The target was a bacterial DNA-binding response regulator.

Target sequence: MSKILIVEDQILIANHIKNILTDSDFNNIEMAHNTDDATKMICIFNPDIILLDINLQGNHNGIVWAKEQVTNSQIIFITGQIEKETMLKAFEVNPVTYLTKPVKKTDLIAAIELANIKNKINYVIVKNGFDEVKVNFDDILFLKSDKNYIDIQLTNKIITIRNTLDNFYKELDADVFCRIHRSYVVNKSKVTQKKTSSILIKNYELPISRNFSFDF

Starting minibinder sequence: MTAAERVVAEFRAAAERDPGRVEELFWAIYGRLMAGLEQIPPELVDLKQRTFNAYYNIYDEFSQ

In silico complex, binder last:
Amino acid sequence: MSKILIVEDQILIANHIKNILTDSDFNNIEMAHNTDDATKMICIFNPDIILLDINLQGNHNGIVWAKEQVTNSQIIFITGQIEKETMLKAFEVNPVTYLTKPVKKTDLIAAIELANIKNKINYVIVKNGFDEVKVNFDDILFLKSDKNYIDIQLTNKIITIRNTLDNFYKELDADVFCRIHRSYVVNKSKVTQKKTSSILIKNYELPISRNFSFDF
Amino acid sequence: MTAAERVVAEFRAAAERDPGRVEELFWAIYGRLMAGLEQIPPELVDLKQRTFNAYYNIYDEFSQ
Repeated sequence: MSKILIVEDQILIANHIKNILTDSDFNNIEMAHNTDDATKMICIFNPDIILLDINLQGNHNGIVWAKEQVTNSQIIFITGQIEKETMLKAFEVNPVTYLTKPVKKTDLIAAIELANIKNKINYVIVKNGFDEVKVNFDDILFLKSDKNYIDIQLTNKIITIRNTLDNFYKELDADVFCRIHRSYVVNKSKVTQKKTSSILIKNYELPISRNFSFDF
Repeated sequence: MTAAERVVAEFRAAAERDPGRVEELFWAIYGRLMAGLEQIPPELVDLKQRTFNAYYNIYDEFSQ
């Protein structure tokens, strides 16, 4: 669940934005009403998305604050009237988008979903000896585990890493990968056939154990 | 009808007469709701929030 920080000094507006989000099933939300509290919340909450008022505390402090304090979050600016020069300065922060006040529900939800798409990691970094290797999810057919080792099956090769399947599965996108057996995780988009107790990926047939299931 | 409900009904009527000005009217009514306060007394936050949400719903309806 994406962590959303609302940075808005007007309490009625901040509370209303929170209500829109909770009504849309975004439930991991914190608020800050000034830059000092917002800085503390970045450290404590580690937000994925920041909804940020450009005119925080009466001027364009939101842009300056974002440049100085925000490194790992997607920013959606929320603004009243905006001059062209202020807009150009805000672009330097590389925000997802702007929304104008009063914030429309559909625009806010769309901006959040766009930020989630931009935050979606589609790869994993694994160690192969002393090298780190980026492996795109789309290149992975399935994982096979044997105790503390995992074979990452690609189309034409296998990358073997030292990890448990339980631990490594946490790094994967559950929308892309499905665990079908204590020893197997499959890429759902690569499955061509589901049988009663197995699935097919290319020329590989992999078992579904009793405690697991697979749905396309 | 409470005073808050009456003001909300007046905003709706104004928005119906002139939908092109609904954003301007929303900010005017927001200004009245805040009454120059930077901090809302805690005992009034819930009432003012419900009133704000009602104004916003009207704004949203007429901004489609």

All structures and binding outcomes here were computed rather than measured, and reflect how a prediction model judged each variant's interface.

The first candidate made two changes to the binder, Ala35Glu and Tyr59Trp. Ala35, in helix 2, had no lasting contact with the target, while Tyr59, in helix 3, rested against the target's Pro102. The modelled interaction got stronger, and this became the parent sequence. Glu35 stayed out of contact, but Trp59 spread across target loop residues Pro102, Val103 and Lys104. Its larger ring may have outweighed contacts lost elsewhere with the target's Gln10 and Leu12, though neither change was tested alone.

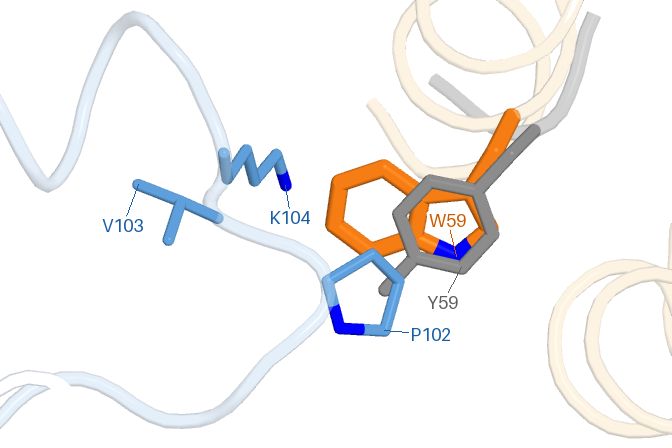
Tyr59Trp, with the old side chain in gray, the new one in orange, and target residues Pro102, Val103 and Lys104 in blue. These views use one predicted model apiece and draw its polar contacts as dashes; a bond that most other predictions lack is treated as absent in the text.

Next, Tyr30Arg replaced a helix 2 residue that now only grazed the target's Gln10 and Ile13. The change was predicted to be helpful and was carried forward. Arg30 itself hardly reached Gln10, and the binder's Trp27 left the target's Lys101, but the binder's Asp60 settled against the target's Lys104 in a salt bridge. The benefit may therefore have been indirect, through that pairing of opposite charges.

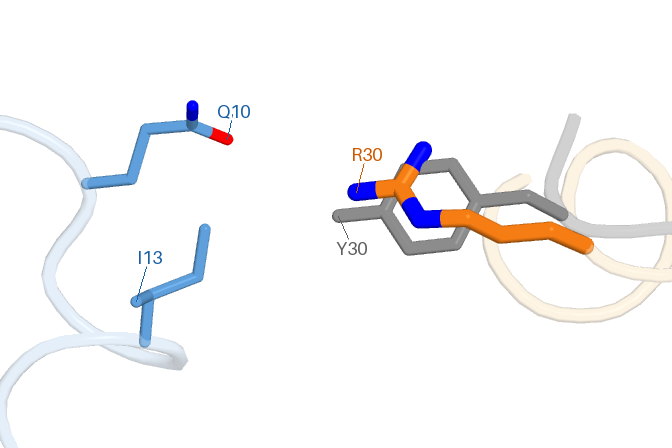
Tyr30Arg beside the target's Gln10 and Ile13.

Phe52Ile and Asn57Ser came together in helix 3. Phe52 had nestled against the target's Leu12, Ile13 and His16, whereas Asn57 just brushed His16. By the model, this candidate was far less likely to bind, and it was dropped. Ser57 still brushed His16, but Ile52 reached only Leu12, suggesting that a smaller, branched side chain could not cover the patch as the aromatic ring had.

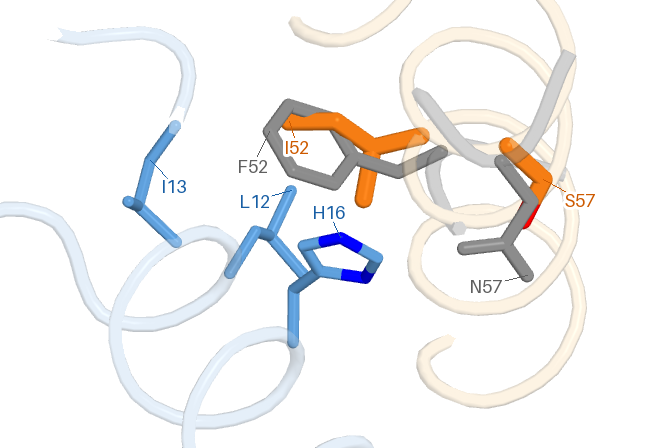
Phe52Ile and Asn57Ser with target residues Leu12, Ile13 and His16.

Another candidate paired Phe26Leu with Ser63Thr. Phe26, in helix 2, lay against the target's Pro102, and Ser63, in the binder's tail, lightly touched the target's Lys104. The pair was predicted to be very harmful, so the parent sequence stood. The model could not place this binder with confidence, leaving no reliable contacts to explain the result.

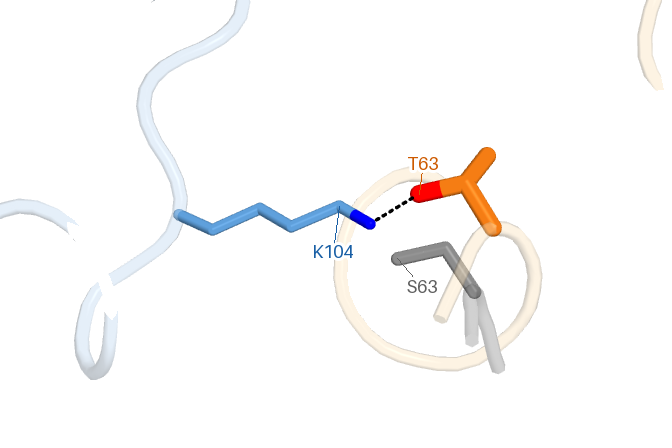
Ser63Thr shown with the target's Lys104.

Glu24Thr and Asn53Asp followed. Glu24, in helix 2, had no regular partner on the target, while Asn53, in helix 3, leaned on the target's His16 and hydrogen-bonded to it. This candidate was more likely to bind, by the model, and became the parent sequence. Thr24 remained unengaged, but Asp53 kept the His16 contacts and added a hydrogen bond to the target's Asn19. A carboxylate accepting hydrogen bonds from both residues was a plausible reason, although Thr24 could also have contributed.

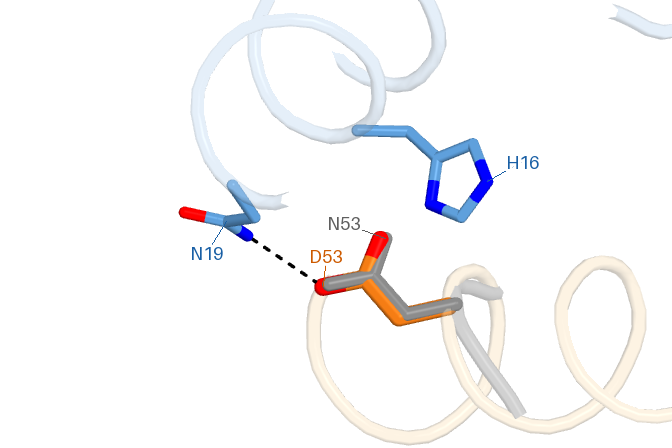
Asn53Asp alongside target residues His16 and Asn19.

Asp18Ser, in a binder loop, and Thr51Ile, in helix 3, altered residues with no consistent target contact. They were predicted to be harmless but offered no clear gain, and were not kept. Neither new side chain engaged the target, which probably explained the indifference. The binder's Asp60 stopped packing against the target's Lys104 but retained its salt bridge.

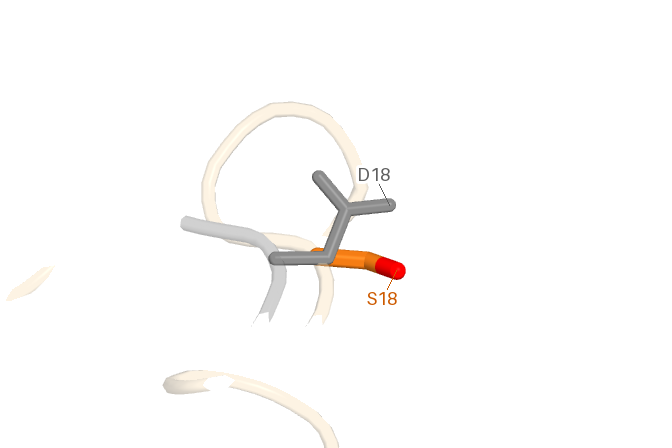
Asp18Ser, with no target residue near enough to be drawn.

Then came Arg30Ala and Asp53Ala. Arg30 had skimmed the target's Gln10, and Asp53 had hydrogen-bonded to its His16 and Asn19. The modelled interaction got much weaker, and the candidate was discarded. No trustworthy bound arrangement emerged. Alanine's methyl group cannot form hydrogen bonds, which may have mattered at position 53, but the two effects could not be separated.

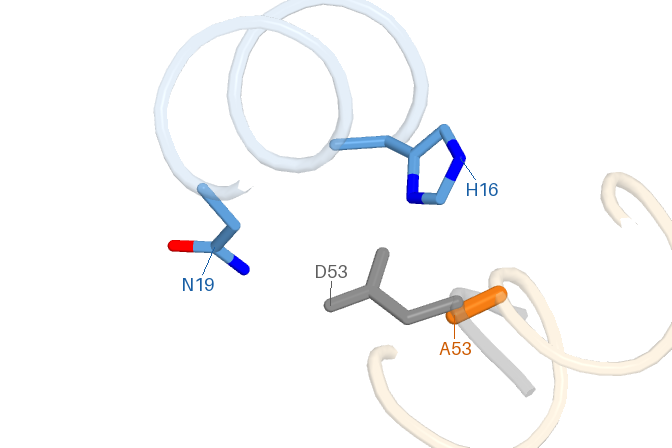
Asp53Ala shown with the target's His16 and Asn19.

Glu23Leu, in helix 2, was combined with Ile40Leu, in a loop. Neither original residue steadily touched the target in the parent sequence. The combination was predicted to be harmful and was set aside. Leu23 reached the target's Pro102, Leu40 stayed unengaged, and the binder's Trp27 and Arg30 picked up contacts. However, the binder's Asp60 lost its salt bridge and other contacts with the target's Lys104, perhaps a greater cost than those gains could repay.

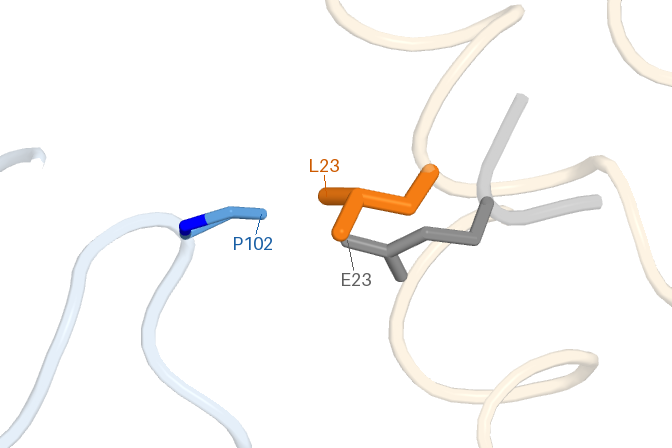
Glu23Leu next to the target's Pro102.

Asp53Ser and Trp59Tyr both fell in helix 3, where Asp53 linked the target's His16 and Asn19, and Trp59 covered its Pro102, Val103 and Lys104. The model found this candidate less likely to bind, and the parent sequence stayed. Ser53 held His16 but missed Asn19, while Tyr59 missed Val103. The binder's Asp60 and Ser63 also lost their polar bonds to Lys104. Shorter reach at either changed position could have been responsible.

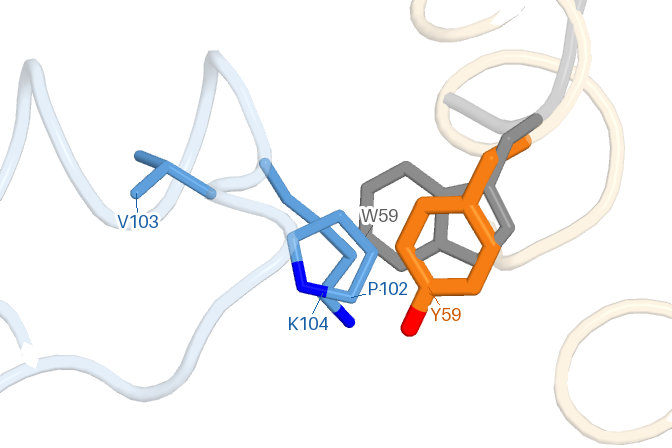
Trp59Tyr against target residues Pro102, Val103 and Lys104.

The same helix next received Asn57Thr and Asp60Gln. Asn57 had scarcely met the target's His16, while Asp60 formed the salt bridge to the target's Lys104 and a hydrogen bond to its Lys105 backbone. The modelled interaction weakened sharply, and neither change was retained. Thr57 behaved much like Asn57, but the neutral Gln60 turned to the target's His16, Pro102 and Val103, and the binder's Phe26, Trp27 and Phe52 each lost packing. Removing the charge may have let the interface slip.

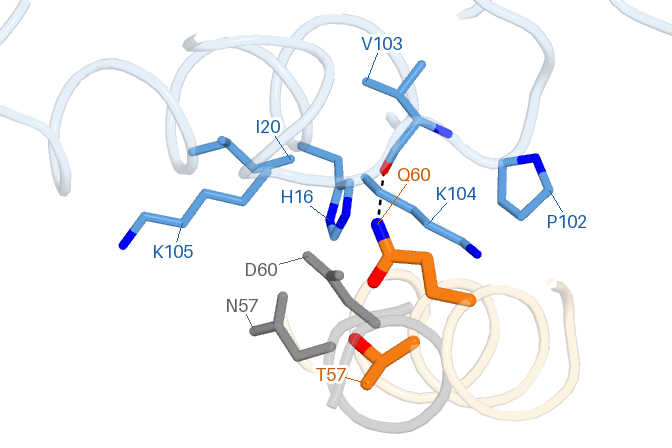
Asp60Gln and Asn57Thr among target residues including His16, Pro102, Val103, Lys104 and Lys105.

Trp59Tyr returned, this time with Asp53Thr, again replacing the ring on the target's Pro102 loop and the link to its His16 and Asn19. This pairing was predicted to be strongly harmful and was rejected. Tyr59 again missed the target's Val103, and the same polar bonds to its Lys104 disappeared. Thr53 kept only a hydrogen bond to His16, without the packing that serine had preserved, which might explain the steeper decline.

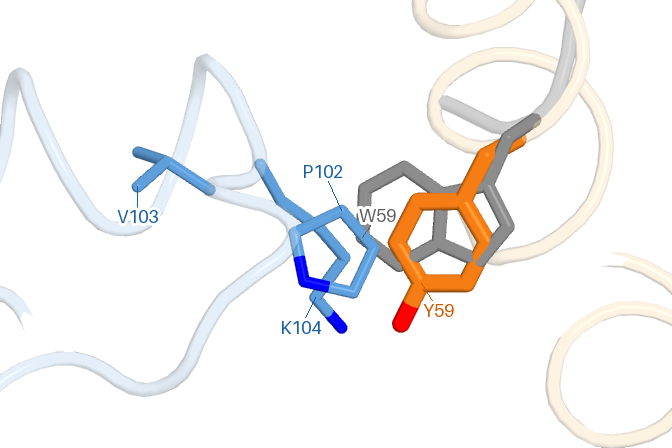
Trp59Tyr with the target's Pro102, Val103 and Lys104.

Gln64Trp changed the tip of the binder's tail, which had made glancing contact with the target's Lys104. Binding became less likely, by the model, so glutamine stayed. Trp64 found no stable partner, and the binder's Asp60 lost its packing against Lys104. That loss had been tolerated earlier, so the contacts did not fully explain the outcome.

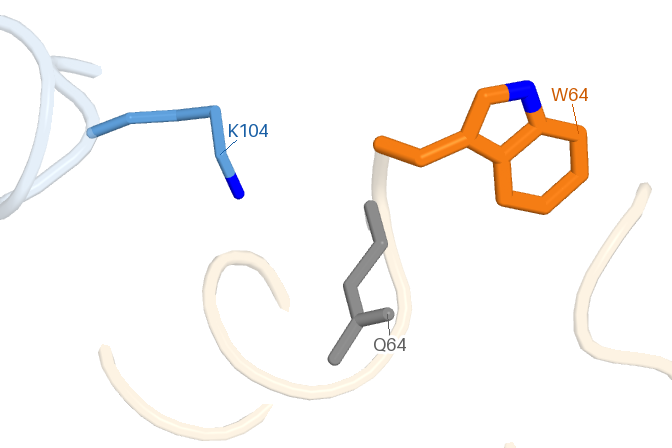
Gln64Trp shown with target residue Lys104.

Asp53Thr was then tried alone, replacing the aspartate that rested on the target's His16 and bonded to both it and Asn19. The modelled interaction got far weaker, and the change was dropped. Thr53 again kept just the His16 hydrogen bond, showing that this change was damaging even with Trp59 present. Its neutral, branched side chain probably could neither span both partners nor sit comfortably against the histidine.

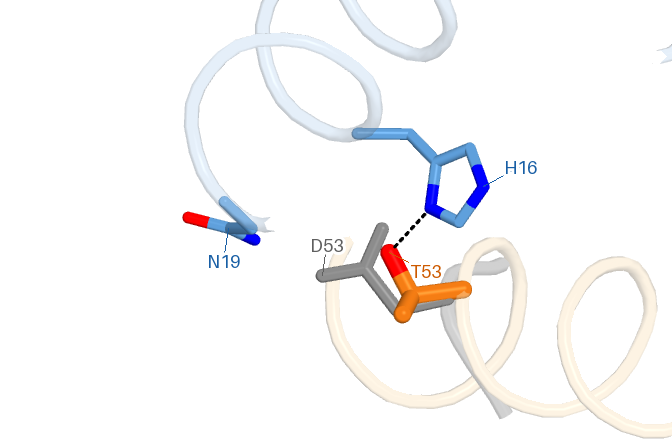
Asp53Thr beside the target's His16 and Asn19.

Phe26Tyr and Ser63Phe altered the ring lying on the target's Pro102 and the tail serine that now hydrogen-bonded to its Lys104. By the model, the candidate was much less likely to bind, and it was not adopted. Yet Tyr26 still met Pro102, Phe63 lay against Lys104 with a backbone hydrogen bond, and other contacts appeared elsewhere. The contacts offered no clear explanation.

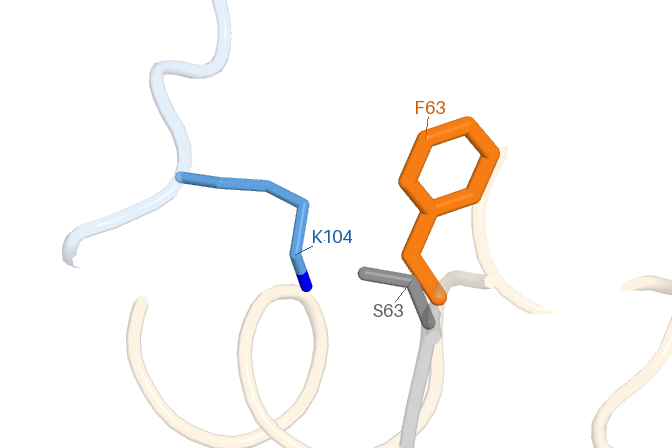
Ser63Phe next to target residue Lys104.

Gln49Met replaced a helix 3 residue that fitted against the target's Leu12 and Asn15, hydrogen-bonding to Asn15 and to the Leu12 backbone. It was predicted to be highly harmful, leaving the parent sequence unchanged. Met49 touched both residues but made neither hydrogen bond, and the binder's Asp53 and Asp60 lost some packing. Similar bulk was apparently no substitute for glutamine's amide, which can both donate and accept hydrogen bonds.

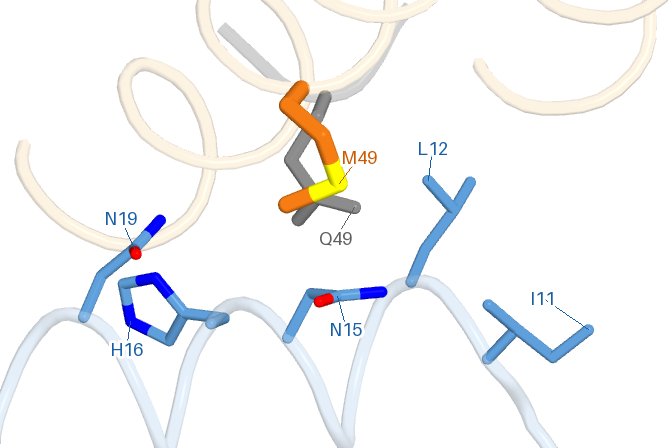
Gln49Met with target residues Ile11, Leu12, Asn15, His16 and Asn19.

The best design overall was the fifth candidate, carrying Glu24Thr, Tyr30Arg, Ala35Glu, Asn53Asp and Tyr59Trp. By the model, it was far more likely to bind than the starting design, and its interface was confidently predicted.

Final minibinder sequence: MTAAERVVAEFRAAAERDPGRVETLFWAIRGRLMEGLEQIPPELVDLKQRTFDAYYNIWDEFSQ

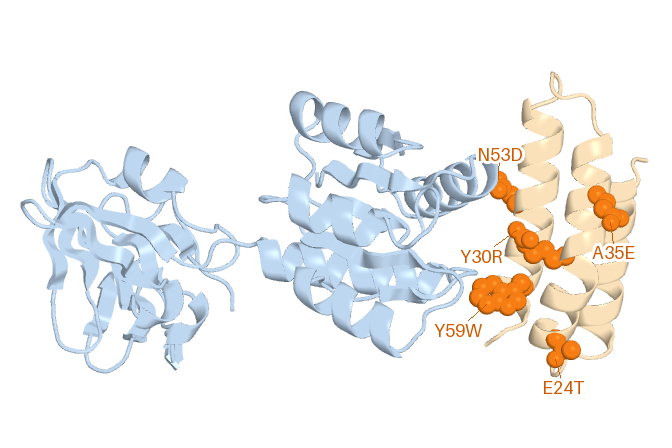
The final complex, with the target in pale blue, the binder in pale orange, and side chains that differ from the start as orange spheres.

Against this target, the predictions favored a binder whose helix 3 combined aromatic packing with well-placed polar groups. Facing the target's helix, that meant an amide at binder position 49 for Asn15 and the Leu12 backbone, phenylalanine at 52 for Leu12, Ile13 and His16, and aspartate at 53 for His16 and Asn19. Facing the target's loop, it meant a broad tryptophan at 59 across Pro102 to Lys104, with a negative charge at 60 and a small serine at 63 for Lys104. The binder's Phe26, Trp27 and Tyr56 added rings around the target's Pro102, and arginine was preferred to tyrosine at 30 despite little direct contact.

The predictions argued most directly against methionine at binder position 49, threonine at 53 and tryptophan at 64. Paired changes also cautioned against shrinking the rings at 52 and 59, neutralizing 60, or altering 26 and 63 together. Extra contacts elsewhere did not make up for losing the polar links to the target's Lys104.